# Editing a nanobody against a Clostridium TetR family regulator

The binder covers a helical surface on a TetR family transcriptional regulator from Clostridium. Aromatic and leucine side chains offer places to pack, while asparagines and charged residues supply polar partners.

Target sequence: MNKNDKRYIQTEELILKVFYDLVYEKGFDRVTVKDITKDAGISRGAFYIHYEDKYDLLSHCENTALNELKLISYDMNKLENAPSEEDFKYFFTKIICYYRDNYKLAKSLLDENRNSELQEWIKNNLGNNIFNFYCKITGKDKLPISREYLSSYLYYAHLGIISEWFNCGMKEPPEKIAEIITKLSFNGVFNL

Starting nanobody (VHH, 125 residues): QVQLQESGGGLVQAGGSLRLSCAASGRTHLLMMMGWFRKAPGKEREFVAAIDTVVGNTYYADSVKGRFAFSRDNAKNTVYLQMNSLKPEDTAVYYCVASDFLPWDVALPDQYQYWGQGTQVTVSS

The two are predicted to dock like this:
Amino acid sequence: MNKNDKRYIQTEELILKVFYDLVYEKGFDRVTVKDITKDAGISRGAFYIHYEDKYDLLSHCENTALNELKLISYDMNKLENAPSEEDFKYFFTKIICYYRDNYKLAKSLLDENRNSELQEWIKNNLGNNIFNFYCKITGKDKLPISREYLSSYLYYAHLGIISEWFNCGMKEPPEKIAEIITKLSFNGVFNL
Amino acid sequence: QVQLQESGGGLVQAGGSLRLSCAASGRTHLLMMMGWFRKAPGKEREFVAAIDTVVGNTYYADSVKGRFAFSRDNAKNTVYLQMNSLKPEDTAVYYCVASDFLPWDVALPDQYQYWGQGTQVTVSS
Repeated sequence: MNKNDKRYIQTEELILKVFYDLVYEKGFDRVTVKDITKDAGISRGAFYIHYEDKYDLLSHCENTALNELKLISYDMNKLENAPSEEDFKYFFTKIICYYRDNYKLAKSLLDENRNSELQEWIKNNLGNNIFNFYCKITGKDKLPISREYLSSYLYYAHLGIISEWFNCGMKEPPEKIAEIITKLSFNGVFNL
Repeated sequence: QVQLQESGGGLVQAGGSLRLSCAASGRTHLLMMMGWFRKAPGKEREFVAAIDTVVGNTYYADSVKGRFAFSRDNAKNTVYLQMNSLKPEDTAVYYCVASDFLPWDVALPDQYQYWGQGTQVTVSS
């Protein structure tokens, strides 16, 4: 089937929408291809034109997210100077917008508390970005603390803020959430 | 969980050329950097070249600039190092390297998570 076919594209969008709703509703592990085809109003054959199984579908969604996050991480890392607070706020706003726009999949995967490839990549890249800024600012080639502890601290601190925002219905705009993350990252809790 | 397999090493006369290949398998979609290091007997591991997988920027050690060229075949998850105008000083075991993140200094071996087995390049006088 031609992937540029309007019918092919419309079916793919429908599969994705139904998949996000089902994952959000009952978690990935409990979603079946039968659930997807029933809710989408398509045949199993139509599903298999697009994806081999639910794991292939999830992988496609995760790779899409990964590619967007890679670009943001790359752009942030290629600033010639150490990033200002305004630079941090700009890049975190882009990340928070991504979480808002994909909240059903993101919230479900975060709630399942899985060590997915994407989650581990996010944690390691967040730590790496901060390490790189530390090196640029200080001229040193080592952190005074474990890189693993830094990565875990940053990931779970930001996740805690994002999870609270989700649980409260995403009332604040992404720029406000990014501002909170930025202030805590630059100042710590005692210098807000 | 990326595996790297080098090939294309061998014996060549000074002034000659070789093309190294590195095939990546596993979770290659996570990679942000690929590169080459080399180790000669009695020397520490030395940075040779690197390429980011995001926009394709390349980096070269001064000792190889203008002689070595990096290229990538996206369809095969393979990178190549074309080595021209080889010198006896280029004799080393060449390692393919990769990382899930961008190094702050591409020349630091500790910045790379994945290492191949190495391929011997010997440049005779």

All structures and binding outcomes here are computed, not measured. Numbering is sequential along each chain and follows no antibody scheme.

Initially, the binder's CDR1 loop meets target Leu66, Lys70, Glu117 and Trp121. CDR2 gathers around target Tyr74, and CDR3 extends along target Asn125, Asn128 and Phe131. Each mutant is made from, and compared with, the working design, meaning the best design so far.

## Asp52Ser

In terms of predicted binding, Asp52Ser is a step backward from the working design. In CDR2, Asp52 hydrogen-bonds to target Tyr74 and rests against it. The shorter serine hardly reaches the tyrosine, which probably explains the loss.

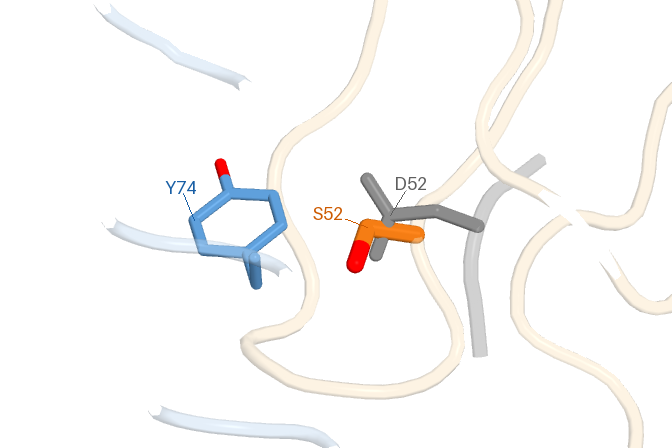
Asp52Ser beside target Tyr74, with the old side chain gray, the new one orange and target residues blue. Dashes in these pictures mark polar contacts in a single prediction; the text goes by what most predictions agree on, which may be fewer bonds.

## Thr53Val + Leu102Trp + Pro103Glu

Carrying Thr53Val + Leu102Trp + Pro103Glu, the nanobody is predicted to bind far more weakly. Binder Thr53 and Pro103 make little target contact, but Leu102 in CDR3 lies against target Tyr74 and Asn77 and forms a backbone hydrogen bond with Asn128. The mutant cannot be placed reliably. Tryptophan may crowd the site, or losing proline may loosen the loop, but the edits cannot be judged separately.

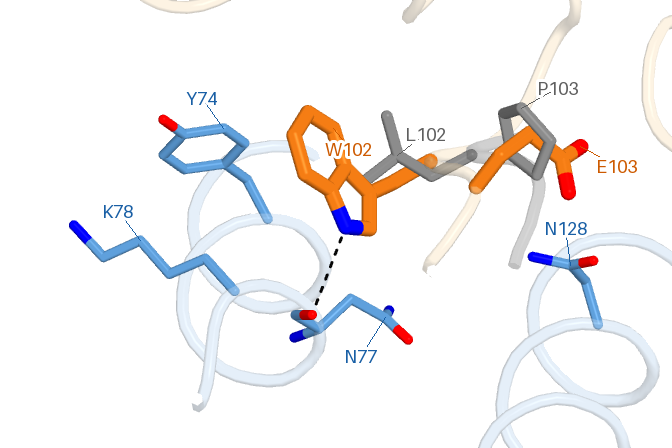
Leu102Trp and Pro103Glu with target Tyr74, Asn77, Lys78 and Asn128.

## Val54Leu

The Val54Leu mutant is modelled to engage the target less strongly than the working design does. Val54 in CDR2 sits against target Leu71 and Tyr74. Leucine keeps these contacts and adds Lys70, so the loss suggests that a longer side chain fits less comfortably even though it touches more.

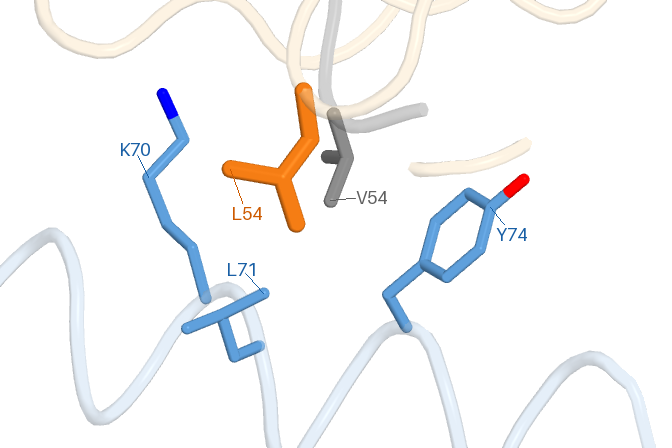
Val54Leu with target Lys70, Leu71 and Tyr74.

## Met32Phe

For computed binding, Met32Phe is a setback. Met32 in CDR1 contacts target Lys70 and Trp121. Phenylalanine also reaches Tyr74, but binder Leu30 loses its backbone hydrogen bond to target Trp121. The rigid ring may displace a loop that accommodates flexible methionine.

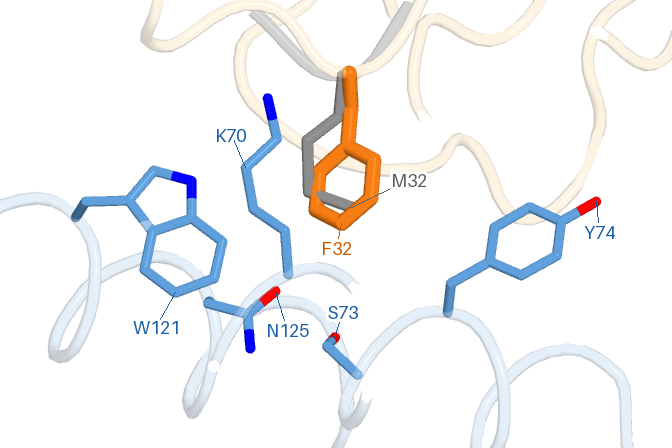
Met32Phe among target Lys70, Tyr74 and Trp121.

## His29Ser + Leu30Asp + Phe101Trp

With His29Ser + Leu30Asp + Phe101Trp, the nanobody is expected to be a weaker binder. In CDR1, Ser29 lacks histidine's hydrogen bond to target Glu117, and Asp30 gives up target Leu66 while placing a charge against Trp121. In CDR3, Trp101 preserves contact with target Asn128. Binder Met32 gains contact with target Tyr74, but the CDR1 losses plausibly outweigh it.

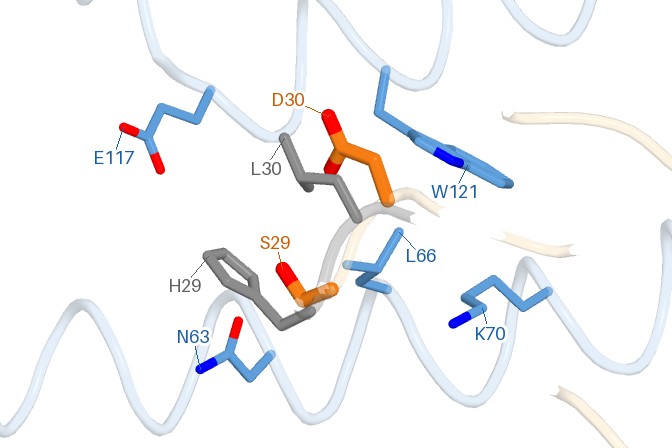
His29Ser and Leu30Asp near target Leu66, Lys70, Glu117 and Trp121.

## Arg27His

The Arg27His mutant is predicted to engage the target about as strongly as the working design does. In CDR1, a salt bridge to target Glu117 becomes a hydrogen bond, with packing retained, and binder Asp100 loses its backbone hydrogen bond to target Trp121. The salt bridge appears dispensable, but with nothing gained, Arg27 stays.

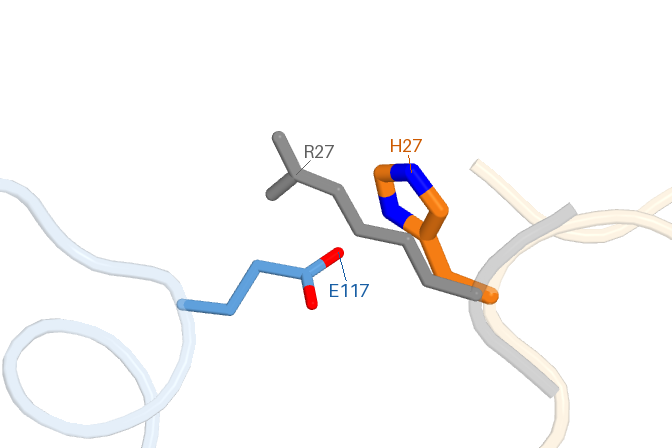
Arg27His beside target Glu117.

## Val54Phe

In terms of modelled binding, Val54Phe is a large step backward. Like leucine, phenylalanine adds target Lys70 to valine's contacts with Leu71 and Tyr74. Binder Leu30 also loses its backbone hydrogen bond to target Trp121, suggesting that bulk in CDR2 disturbs the seating of CDR1.

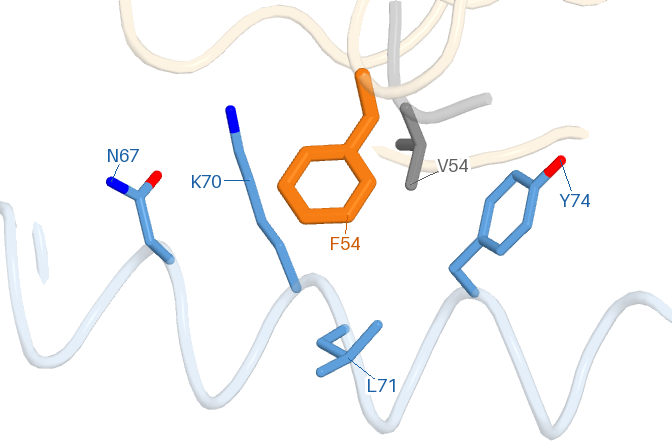
Val54Phe with target Asn67, Lys70, Leu71 and Tyr74.

## Arg27Gln + Leu30Gln + Asp52Ser

Carrying Arg27Gln + Leu30Gln + Asp52Ser, the nanobody is computed to bind far more weakly. The original residues hold target Glu117, Leu66, Trp121 and Tyr74; the new contacts are unknown because no dependable arrangement emerges. Asp52Ser is unfavorable alone, and a polar residue at binder position 30 may deepen the loss.

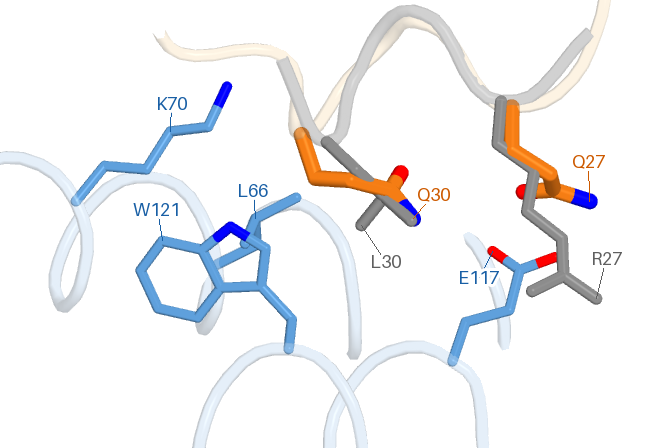
Arg27Gln and Leu30Gln, superimposed on the working design's pose, with target Leu66, Lys70, Glu117 and Trp121.

## Asn57Phe

The Asn57Phe mutant is expected to hold the target about as well as the working design does. Asn57 in CDR2 hydrogen-bonds to target Tyr74, whereas phenylalanine only grazes it. That bond seems to contribute little. The working design remains the starting sequence.

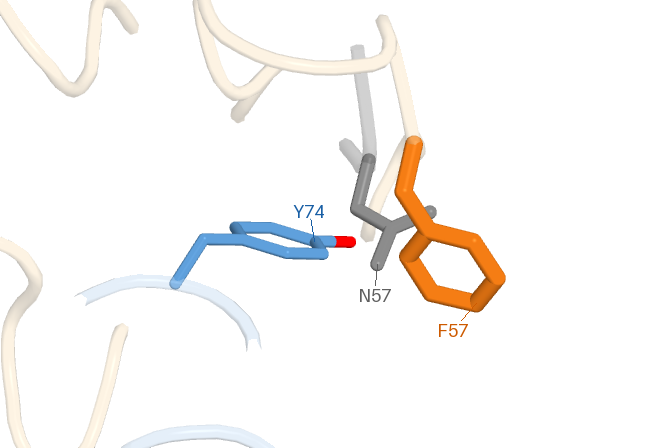
Asn57Phe beside target Tyr74.

## Leu30Phe

In terms of predicted binding, Leu30Phe is an improvement. Leucine contacts target Leu66 and Trp121, and phenylalanine extends this packing to Glu117 and Leu118. Binder Phe101 also settles against target Asn124 and Asn125.

Binder position 30 loses its backbone hydrogen bond to target Trp121, and binder His29 loses its bond to target Glu117. Fuller coverage of this largely hydrophobic patch apparently more than compensates. Phe30 enters the working design.

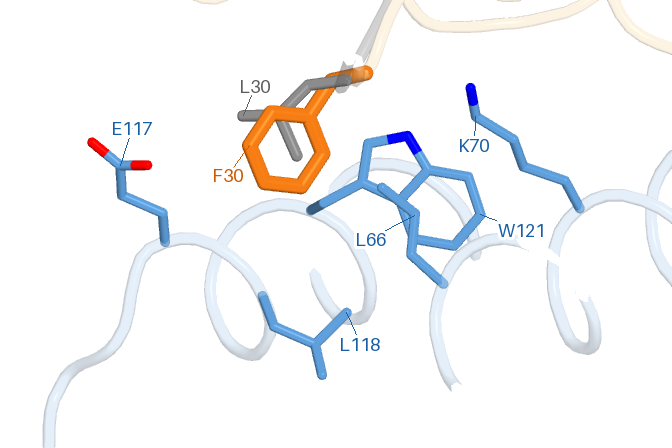
Leu30Phe among target Leu66, Glu117, Leu118 and Trp121.

## Arg27Tyr + Phe30Val + Asp52Met

With Arg27Tyr + Phe30Val + Asp52Met, the nanobody is predicted to be a much weaker binder. Its placement is uncertain. Valine probably cannot span target Leu66, Leu118 and Trp121 as phenylalanine does, methionine is a poor hydrogen-bond partner for target Tyr74, and tyrosine cannot form a salt bridge with target Glu117. Any of these could contribute.

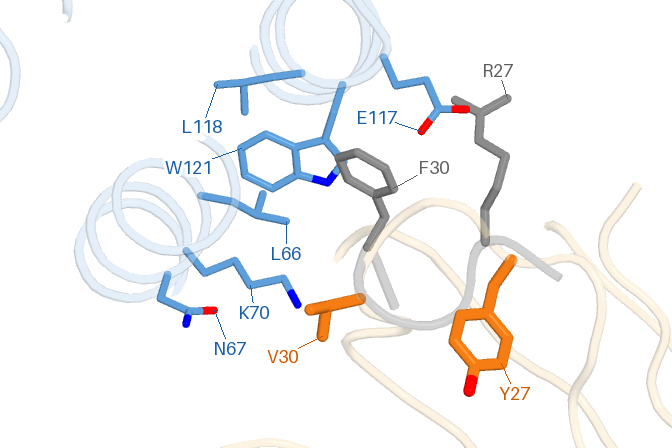
Arg27Tyr and Phe30Val, superimposed on the working design's pose, with target Leu66, Glu117, Leu118 and Trp121.

## Arg27Thr + Phe30Trp + Phe101Asp

The Arg27Thr + Phe30Trp + Phe101Asp mutant is modelled to engage the target far less strongly. No trustworthy structure shows its contacts. Threonine may fall short of target Glu117, tryptophan may overfill the patch beside Leu66, and aspartate removes the ring lying along target Asn124, Asn125 and Asn128. Their individual effects are unresolved.

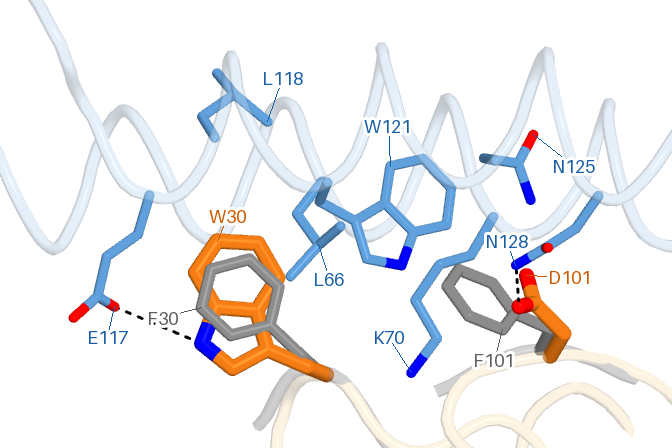
Phe30Trp and Phe101Asp with target Leu66, Leu118, Trp121, Asn125 and Asn128.

## Val54Trp

For computed binding, Val54Trp is a major setback. Tryptophan reaches beyond target Leu71 and Tyr74 to Asn67 and Lys70, while binder Phe101 loses contact with target Asn124 and Asn125. Together with the leucine and phenylalanine mutants, this suggests that position 54 has little room to spare.

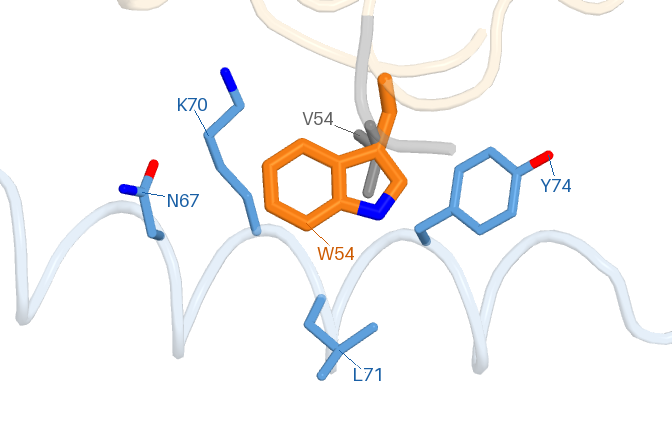
Val54Trp with target Asn67, Lys70, Leu71 and Tyr74.

## Phe101Tyr

Carrying Phe101Tyr, the nanobody is expected to be a stronger binder than the working design. The ring still lies along target Asn124, Asn125 and Asn128, and the residue now hydrogen-bonds to Asn124. Tyrosine probably suits this amide-rich surface because it adds a hydroxyl without sacrificing packing. Elsewhere, binder Val54 gains contact with target Lys70, and binder Tyr59 loses a hydrogen bond to target Lys78. Tyr101 is carried forward.

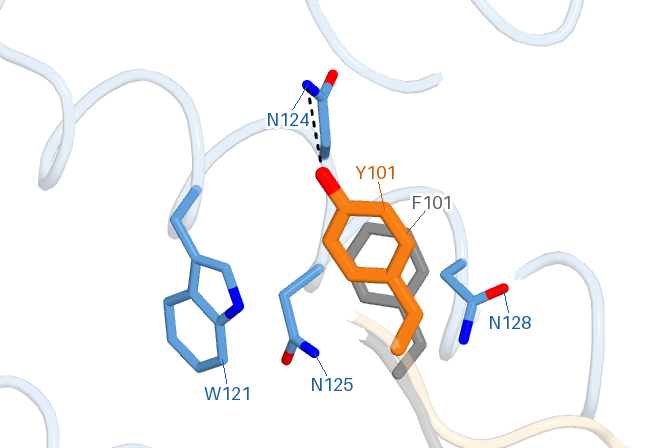
Phe101Tyr with target Trp121, Asn124, Asn125 and Asn128.

## Met32Asn + Val54Ile + Tyr101Phe

The Met32Asn + Val54Ile + Tyr101Phe mutant is predicted to engage the target much less strongly. Binder Asn32 hydrogen-bonds to target Lys70 but lacks methionine's packing against it and Trp121. Binder Ile54 keeps only target Tyr74, and Phe101 surrenders the bond to target Asn124. Undoing the favorable tyrosine likely explains part of the decline, and thinner packing may add to it.

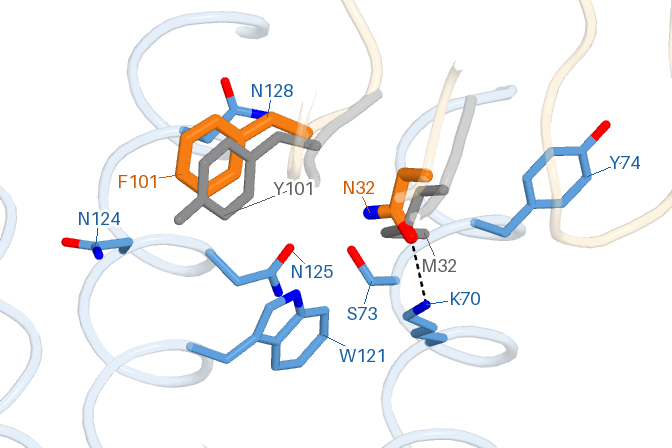
Met32Asn and Tyr101Phe near target Lys70, Trp121, Asn124 and Asn128.

## His29Asn + Val55Arg + Trp104Tyr

In terms of modelled binding, His29Asn + Val55Arg + Trp104Tyr improves on the working design. In CDR1, Asn29 keeps the backbone hydrogen bond to target Lys70, adds a hydrogen bond to Asn63 and leans on Leu66. In CDR2, Arg55 retains valine's contact with target Tyr74 and forms a salt bridge with Asp75. In CDR3, Tyr104 covers target Phe131, Asn132 and Cys135 as tryptophan does. Binder Tyr59 regains its bond to target Lys78.

The added polar contacts plausibly explain the gain, although no edit can be credited alone. All three are kept.

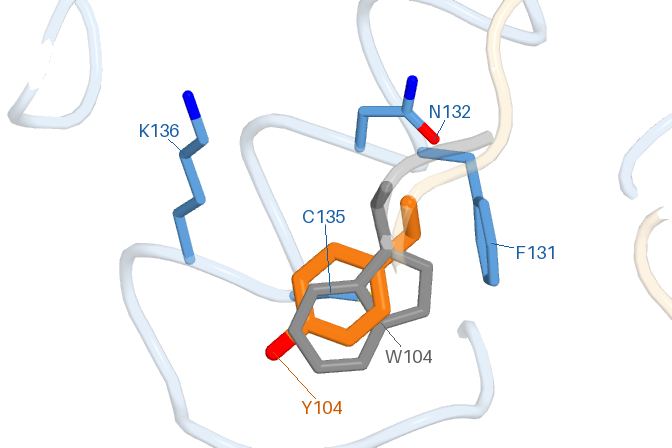
Trp104Tyr with target Phe131, Asn132, Cys135 and Lys136.

## What this target wants from a binder

The best design overall carries His29Asn + Leu30Phe + Val55Arg + Phe101Tyr + Trp104Tyr. Its predicted binding is far better than that of the start, and its interface is modelled with confidence.

Final sequence: QVQLQESGGGLVQAGGSLRLSCAASGRTNFLMMMGWFRKAPGKEREFVAAIDTVRGNTYYADSVKGRFAFSRDNAKNTVYLQMNSLKPEDTAVYYCVASDYLPYDVALPDQYQYWGQGTQVTVSS

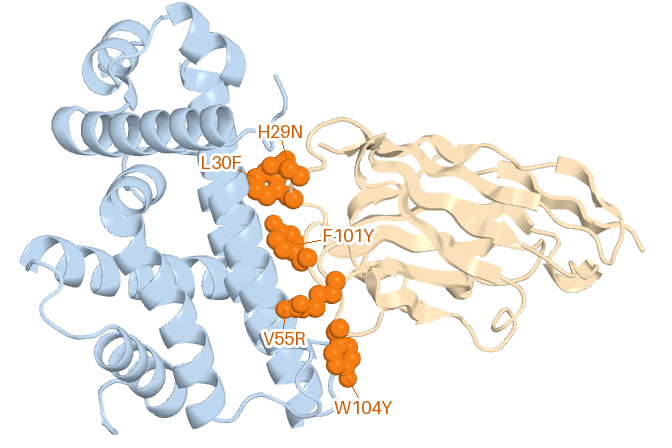
The final complex, with the target pale blue, the binder pale orange and side chains that differ from the start as orange spheres.

The predictions most clearly favor phenylalanine at binder position 30, against target Leu66, Leu118 and Trp121, and tyrosine at position 101, packing along the target's asparagines and bonding to Asn124. They also favor keeping the binder's flexible Met32 against target Lys70 and Trp121, and its compact Val54 and hydrogen-bonding Asp52 against target Tyr74.

Binder Asn29, Arg55 and Tyr104 are supported as a group, offering a polar partner for target Asn63, a positive charge for Asp75 and a ring for Phe131. Binder positions 27 and 57 each tolerate the substitution tested alone.

The predictions argue against enlarging binder Val54, replacing Met32 with phenylalanine or shortening Asp52 to serine. Small or polar residues at position 30 also look unfavorable, although they appear only alongside other edits. Extra contact is not enough by itself: the favored side chains seem to match both the space and the chemistry that the target offers.